User: What surface does the binder cover on this gelsolin-like domain-containing protein from a Thorarchaeota archaeon? The binder is an antibody Fv.

Target: MARGFELLEDGTHPAVEVKKESLQSTKVFCVVDNSTHSVYLWKGSQSGMRKQLAGALAATEIRLECGERFKVQAIDQGEEPPGFLSLFEVETV

Starting design: VH: EVQLVESGGGLVQPGGSLRLSCAASEFTFSKHAMSWVRQAPGKGLEWVSVILGPEVTNYADSVKGRFTISRDNSKNTLYLQMNSLRAEDTGVYYCARDPLRGEDYWGQGTLVTVSS VL: DIQMTQSPSSLSASVGDRVTITCQASQDVGNYLNWYQQKPGKAPKLLIFDATKLQTGVPSRFSASGSGTDFTFTISSLQPEDIATYYCHQDGSRTATFGQGTRLEIK

A model of the two together, with the target as the first chain:
Amino acid sequence: MARGFELLEDGTHPAVEVKKESLQSTKVFCVVDNSTHSVYLWKGSQSGMRKQLAGALAATEIRLECGERFKVQAIDQGEEPPGFLSLFEVETV
Amino acid sequence: EVQLVESGGGLVQPGGSLRLSCAASEFTFSKHAMSWVRQAPGKGLEWVSVILGPEVTNYADSVKGRFTISRDNSKNTLYLQMNSLRAEDTGVYYCARDPLRGEDYWGQGTLVTVSS
Amino acid sequence: DIQMTQSPSSLSASVGDRVTITCQASQDVGNYLNWYQQKPGKAPKLLIFDATKLQTGVPSRFSASGSGTDFTFTISSLQPEDIATYYCHQDGSRTATFGQGTRLEIK
């Protein structure tokens, strides 16, 4: 699981622990990956315009707090890059 | 008060291209989603596109693949690049600000005419 | 894209009348339905957002109700300055959509 933020339609983004099963089609999340200097904006395929815009605002705020080297990367559900998916892999013992 | 001023409209032949600009002032441009909405002569409103940052854009099906919305936050300017123009793209193009509760401020529009 | 259907397409009423316009969405849009007024030669003006909420500076004779797929817009006592075309607008899906408009004239 990864630390992130769930984006709500009112523009708030409470902190949550993001698991692969959390990535539901109606939802939008931000996930910070310090190792790649990325703020991922994950957009569910059924998420509405209001949540996506709230997500873009939150991702921009998070990027600025993390530093200028960080980049926002928008991800559409179903087109997740391997680097994003690796954040949710179960560690081997 | 919020000010939005469109420019760049004109007469263009089918298949041609045109770039619209919208100059914004009196609000924090970088923190707002911006939209383009068009209206054919004597017809209703048609939503075209929205942008919030370069990372989130959406388009109406009628323009997807032909139009590109963009913005330059250092210049407080919204753009619409229109390629492969068709007669049905003729209309007044408005830019509008969206504070996540509908488009609350609109420009006065710029006319685009696509005709042979 | 979601389709939005307004009724009626046009209407004529007298000053002081109660006017009602309806809007139907092809899919559930929750409360994400807005109402705009457009006077001839002018840009649209937002009147009501999120189905029922009155935008700042809009007279209280304007109101609206509904959720899901069926929405109603009301002018409680029509005034001469209300001559305009009225549009519903959904912004709850991945794209936004306007209704076809209702042209309101005063006798």
């Amino acid at each position: 699981m990864a630390r992130g933020f769930e984006l709500l339609e009112d523009g708030t983004h409470p902190a949550v622990e993001v698991k692969k099963e959390s990535l539901q089609s109606t939802k939008v999340f931000c996930v910070v990956d310090n190792s790649t200097h990325s703020v991922y904006l994950w957009k569910g395929s059924q998420s509405g315009m209001r949540k996506q815009l709230a997500g873009a605002l939150a991702a921009t705020e998070i990027r600025l707090e993390c530093g200028e080297r960080f980049k926002v990367q928008a991800i559409d559900q179903g087109e997740e890059p391997p680097g994003f998916l690796s954040l949710f892999e179960v560690e081997t013992v | 008060e919020v000010q939005l001023v469109e420019s760049g409209g004109g007469l263009v032949q089918p298949g041609g291209s045109l770039r619209l600009s919208c100059a914004a002032s009196e609000f924090t441009f970088s923190k707002h989603a911006m939209s383009w909405v068009r209206q054919a002569p004597g017809k209703g409103l048609e939503w075209v596109s929205v942008i919030l940052g370069p990372e989130v854009t959406n388009y109406a099906d009628s323009v997807k693949g032909r139009f590109t919305i963009s913005r330059d936050n250092s210049k407080n300017t919204l753009y619409l690049q229109m390629n492969s123009l068709r007669a049905e793209d003729t209309g007044v193009y408005y830019c509008a600000r969206d504070p996540l509760r509908g488009e609350d401020y609109w420009g006065q529009g710029t006319l685009v005419t696509v005709s042979s | 894209d979601i389709q939005m259907t307004q009724s009626p397409s046009s209407l004529s009423a007298s000053v002081g009348d109660r006017v009602t316009i309806t809007c139907q969405a092809s899919q559930d849009v929750g409360n994400y339905l807005n109402w705009y007024q457009q006077k001839p030669g002018k840009a649209p003006k937002l009147l009501i957002f999120d189905a029922t909420k009155l935008q700042t500076g809009v007279p209280s004779r304007f109101s609206a109700s509904g959720s899901g797929t069926d929405f109603t817009f009301t002018i409680s006592s029509l005034q001469p300055e209300d001559i305009a075309t009225y549009y519903c607008h959904q912004d709850g899906s991945r794209t936004a959509t306007f209704g076809q408009g209702t042209r309101l004239e005063i006798k």

Model: Mainly a helix bearing M49, R50, L53 and L57, plus nearby loops and strands. The heavy chain covers the hydrophobic side chains, while the light chain meets target R50 and E9 and shares M49. Numbering is sequential along each chain. All structures and outcomes here are computed, and none is measured.

User: Light G92, in CDR-L3, grazes target G48 and M49. Is G92->T likely to reinforce the interaction?

Model: No, it is predicted to stay as is. The pose shifts, threonine makes only glancing contacts, and light D91 loses its salt bridge to target R50. The start remains the working design.

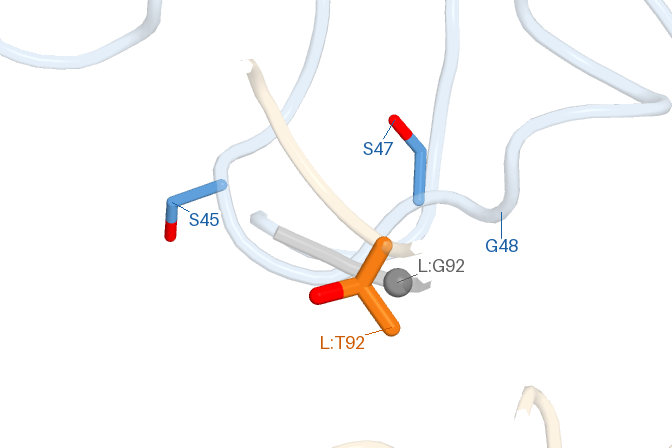
Light G92->T by target S45, S47 and G48, with the old binder overlaid on the new pose, the old side chain gray, the new orange and the target blue. These views use one predicted model apiece and draw its polar contacts as dashes; the text goes by what most predictions agree on, which may be fewer bonds.

User: Heavy L100, in CDR-H3, packs against target L53, A54 and L57, and its backbone hydrogen-bonds to R50. Light R94 only brushes the surface. Do heavy L100->V and light R94->N improve binding?

Model: Yes, predicted binding goes up, and both enter the working design. Valine merely skims target R50, while asparagine hydrogen-bonds to target Q52 and D76. Those bonds may help, but this trial cannot separate the edits.

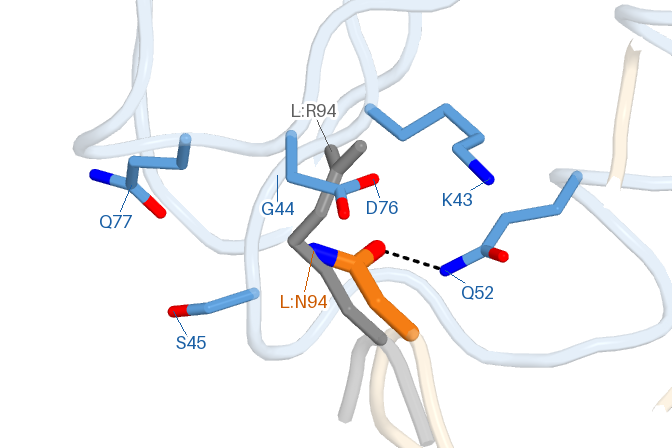
Light R94->N near target Q52 and D76, with the old binder overlaid on the new pose.

User: Heavy E55, in CDR-H2, now grazes target V72 and A74. Does E55->Y retain, exceed or fall short of the working design's binding?

Model: It retains it in the prediction and is not adopted. Tyrosine packs against target T60 and V72, but heavy V56 loses its packing, perhaps cancelling the benefit.

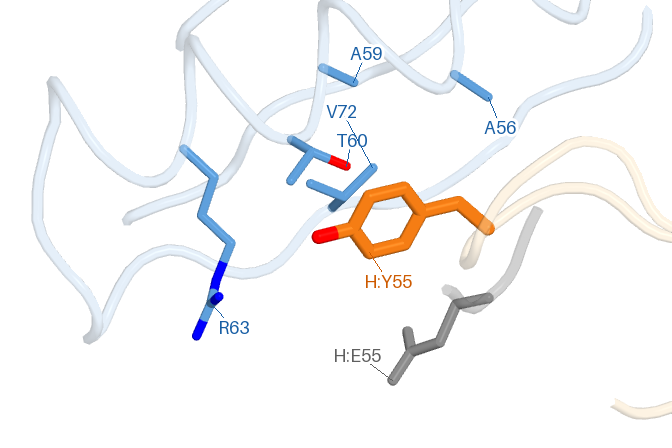
Heavy E55->Y near target T60 and V72.

User: Heavy A33 rests on target L53, and heavy N58 brushes K43, Q52 and D76. After A33->I and N58->G, does binding go down?

Model: Yes, predicted binding drops, so neither stays. Isoleucine still meets target L53, glycine makes no lasting contact, and heavy V56 leaves target L41 and A74. Either edit could be responsible.

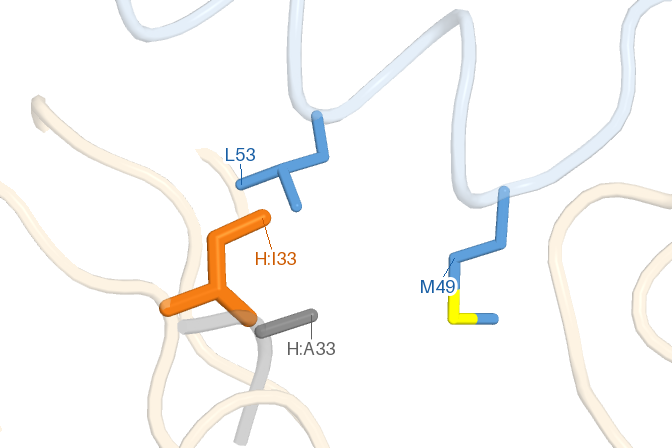
Heavy A33->I beside target M49 and L53.

User: Light S93 skims target S45, G48, M49 and Q52. Is S93->T likely to gain or lose affinity?

Model: Likely neither; predicted affinity holds, and serine stays. Threonine also only skims the target, so its extra methyl seems to add little.

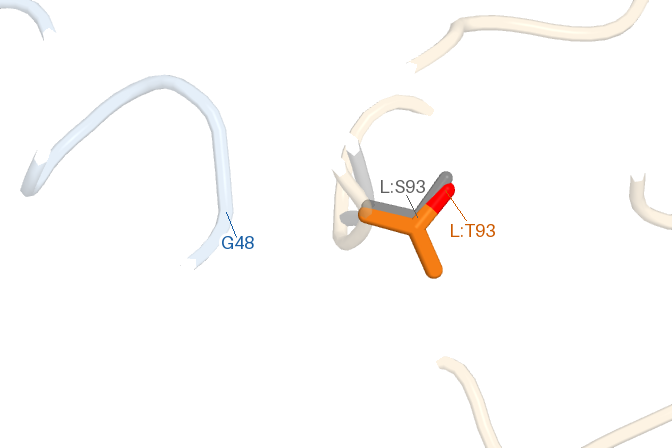
Light S93->T near target G48, with the old binder overlaid on the new pose.

User: Heavy V56 packs against target L41, A56 and A74. Would V56->M reinforce the interaction?

Model: No, it is predicted to undermine it, so valine stays. Methionine keeps target L41 and A56 but loses A74. A compact, branched side chain may fit these strands better than a long, flexible one.

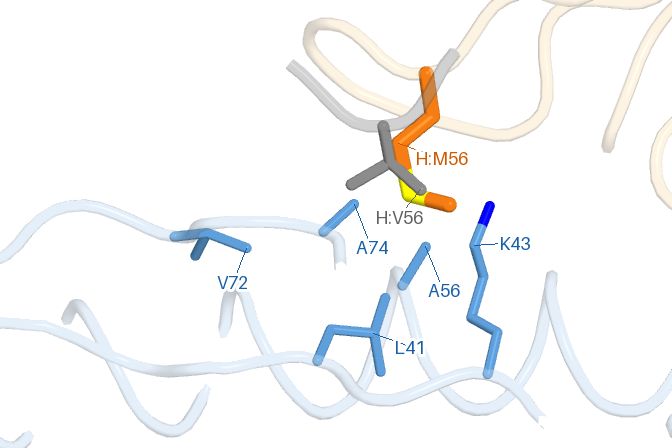
Heavy V56->M among target L41, A56 and A74.

User: Light N94 hydrogen-bonds to target Q52 and D76. Does N94->K make it bind better?

Model: No, modelled binding is worse, and asparagine stays. Lysine loses both bonds and forms no salt bridge with target D76. Like the original arginine, it only grazes the surface, suggesting that a short amide suits this spot better than a long cation.

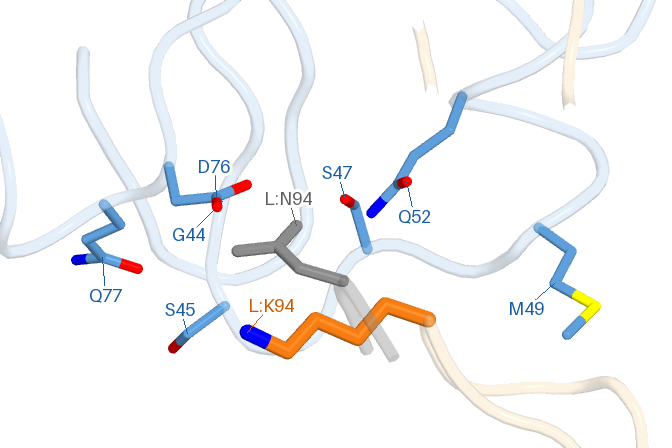
Light N94->K near target Q52 and D76.

User: Heavy N58 and light N94 both lie by target Q52 and D76. With heavy N58->D and light N94->F, is binding retained, exceeded or reduced?

Model: The prediction falls far short, and both are dropped. No reliable pose emerges, so contacts cannot be read. Aspartate might repel target D76, and phenylalanine cannot make the amide's hydrogen bonds, but neither effect is isolated.

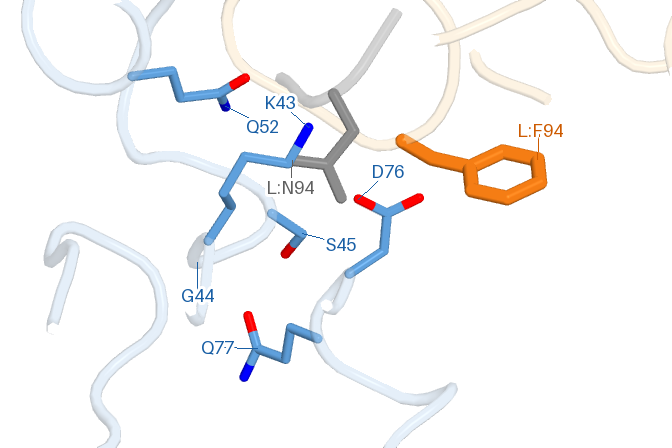
Light N94->F near target Q52 and D76, with the variant overlaid on the earlier pose.

User: Light Y32, in CDR-L1, hydrogen-bonds to target E9 and the S47 backbone, and packs against S47 and G48. Does Y32->S lower binding?

Model: No, it stays level in the prediction, and tyrosine is kept. Serine has no persistent contact, so the ring seems dispensable in this pose.

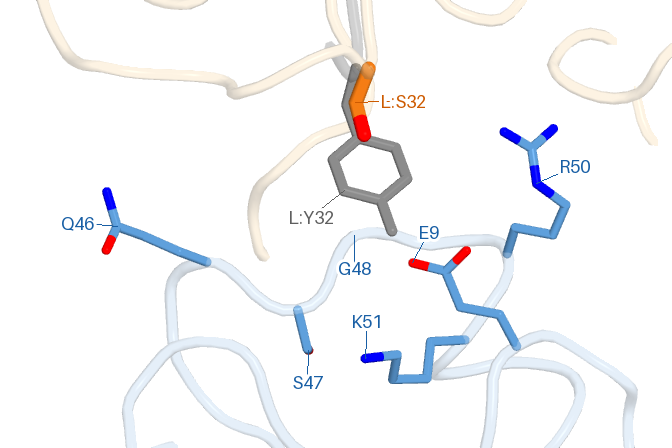
Light Y32->S near target E9, S47 and G48.

User: Heavy N58 still only brushes target K43, Q52 and D76. Should N58->L gain or lose affinity?

Model: It is predicted to gain, and joins the working design. Leucine packs against target M49 and the pose shifts: heavy L52 settles on target A56 and L57, and heavy E55 makes a backbone hydrogen bond with K43. Hydrophobic cover for the methionine plausibly outweighs the packing that heavy V56 loses.

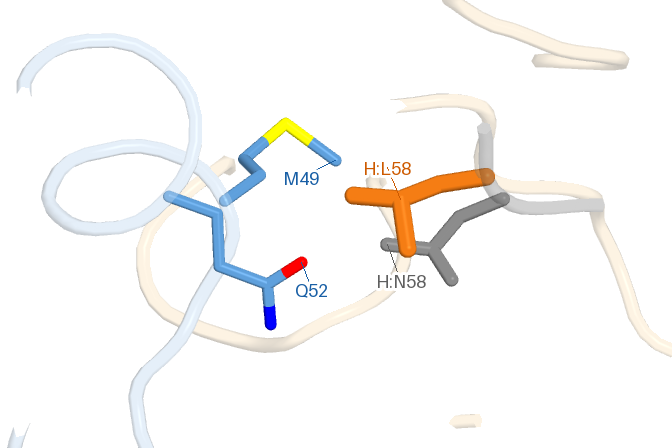
Heavy N58->L by target M49 and Q52, with the old binder overlaid on the new pose.

User: Heavy P54, in CDR-H2, has no steady contact. Is P54->S likely to reinforce the interaction?

Model: Yes, it is predicted to, and it is carried forward. Serine makes no steady contact either, so contacts do not explain this. Removing proline may let the loop relax.

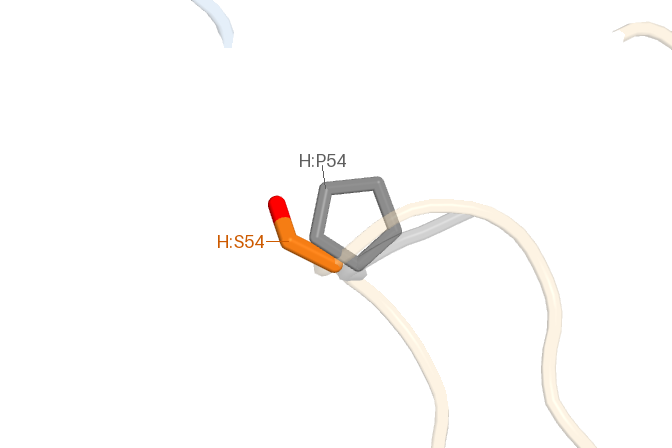
Heavy P54->S, with no target residue close enough to draw.

User: Light D50, in CDR-L2, forms a salt bridge with target R50. Does D50->N improve binding?

Model: Yes, predicted binding rises, and it enters the working design. Asparagine grazes target E9 and D10, while heavy D98 takes up a bridge to R50 and light N31 gains a backbone hydrogen bond with E9. Removing a negative charge beside that acidic loop probably eases repulsion.

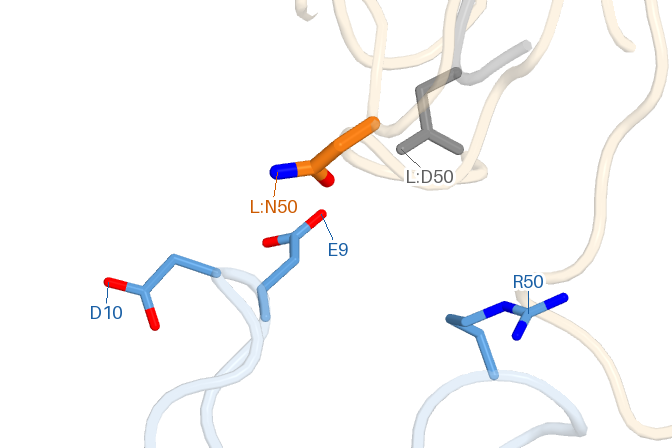
Light D50->N near target E9, D10 and R50.

User: Light Y32 now packs against target E9 and R50. Does Y32->F retain, exceed or fall short of that design's binding?

Model: It retains it, as computed, and is not adopted. Phenylalanine keeps both contacts and adds target K51, so the hydroxyl appears unnecessary.

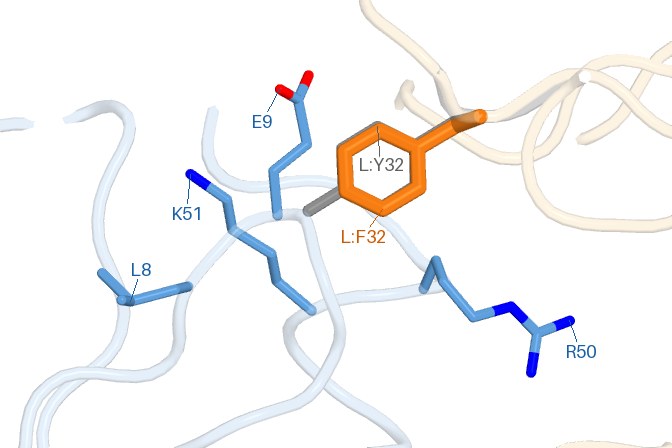
Light Y32->F among target E9, R50 and K51.

User: With that same tyrosine against target E9 and R50, does light Y32->N bring binding down?

Model: Yes, predicted binding falls sharply, so tyrosine stays. Asparagine packs only on target R50, and the heavy D98 salt bridge and light N31 bond to target E9 disappear. The ring may support this network. Serine was tolerated earlier, but before the pose shifted and these contacts formed.

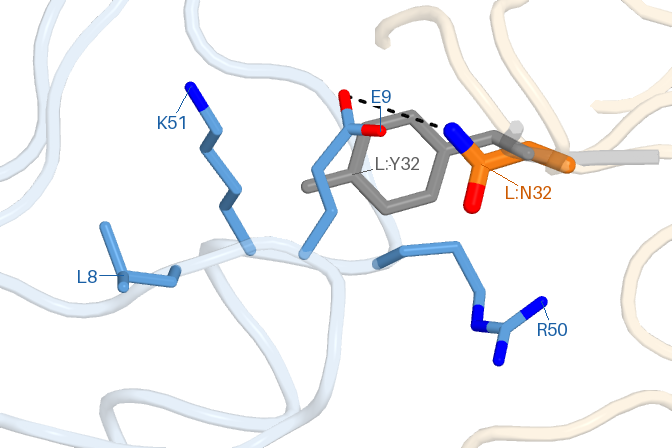
Light Y32->N near target E9 and R50.

User: Heavy D98 bridges to target R50, and light A51 has no steady contact. Will heavy D98->G with light A51->V gain or lose affinity?

Model: The pair is predicted to lose a great deal and is discarded. Neither new residue holds a contact, and heavy E55 leaves target L41 and A74. The missing salt bridge is a plausible cause, though glycine's flexibility or valine's bulk could also contribute.

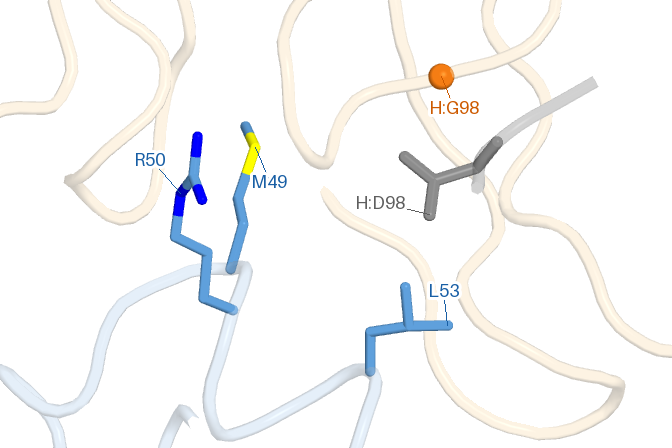
Heavy D98->G near target M49, R50 and L53.

User: Light G92 now skims target S47 and G48. Is G92->A likely to reinforce the interaction?

Model: No, it is predicted to undermine it, and glycine stays. Alanine touches little, yet the heavy D98 bridge and light N31 bond are lost. Since the larger threonine was tolerated in the starting design, any cost probably depends on the surrounding arrangement rather than on size alone.

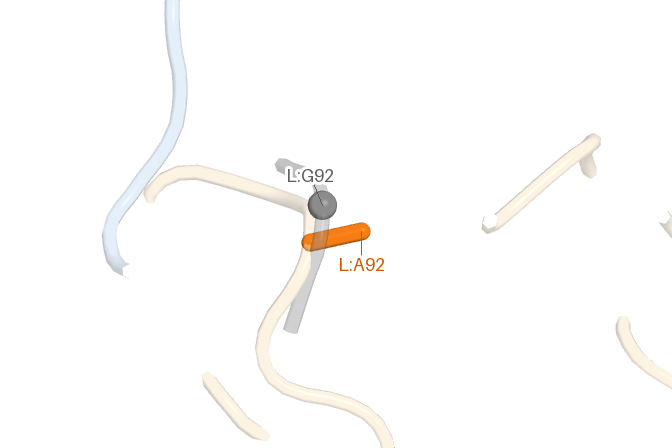
Light G92->A, with no target residue close enough to draw.

User: Which design is best overall?

Model: The one carrying heavy P54->S, N58->L and L100->V with light D50->N and R94->N. It is predicted to bind far better than the start, with a confidently modelled interface.

Final design: VH: EVQLVESGGGLVQPGGSLRLSCAASEFTFSKHAMSWVRQAPGKGLEWVSVILGSEVTLYADSVKGRFTISRDNSKNTLYLQMNSLRAEDTGVYYCARDPVRGEDYWGQGTLVTVSS VL: DIQMTQSPSSLSASVGDRVTITCQASQDVGNYLNWYQQKPGKAPKLLIFNATKLQTGVPSRFSASGSGTDFTFTISSLQPEDIATYYCHQDGSNTATFGQGTRLEIK

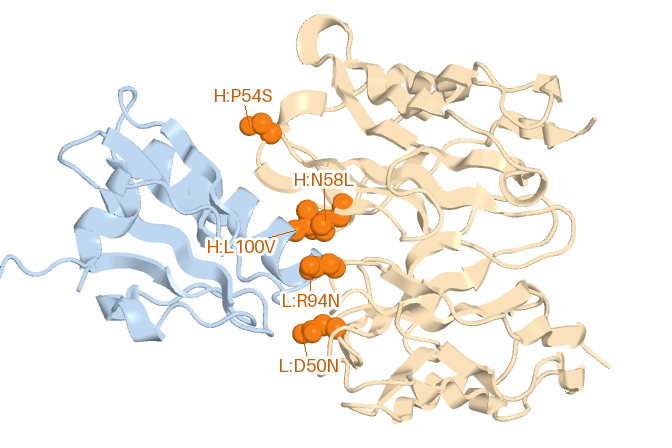
The whole final complex, with the target pale blue, the binder pale orange and changed side chains as orange spheres.

User: What does this target want from a binder?

Model: The predictions favor hydrophobic cover for its helix: heavy W47, V50 and L58 and light A96 around target M49, and heavy L52 and V100 on target L53 and L57, with a compact valine at heavy 56. Target R50 is best met by the acids heavy D98 and light D91, beside an aromatic ring at light 32. Neutral amides suit light 50, near target E9 and D10, and light 94, by target Q52. Serine is favored over proline at heavy 54, and glycine over alanine at light 92.

They disfavor an acid at light 50, lysine at light 94, methionine at heavy 56 and asparagine at light 32. Edits that disturb the final network around target R50 and E9 also fare poorly in the models.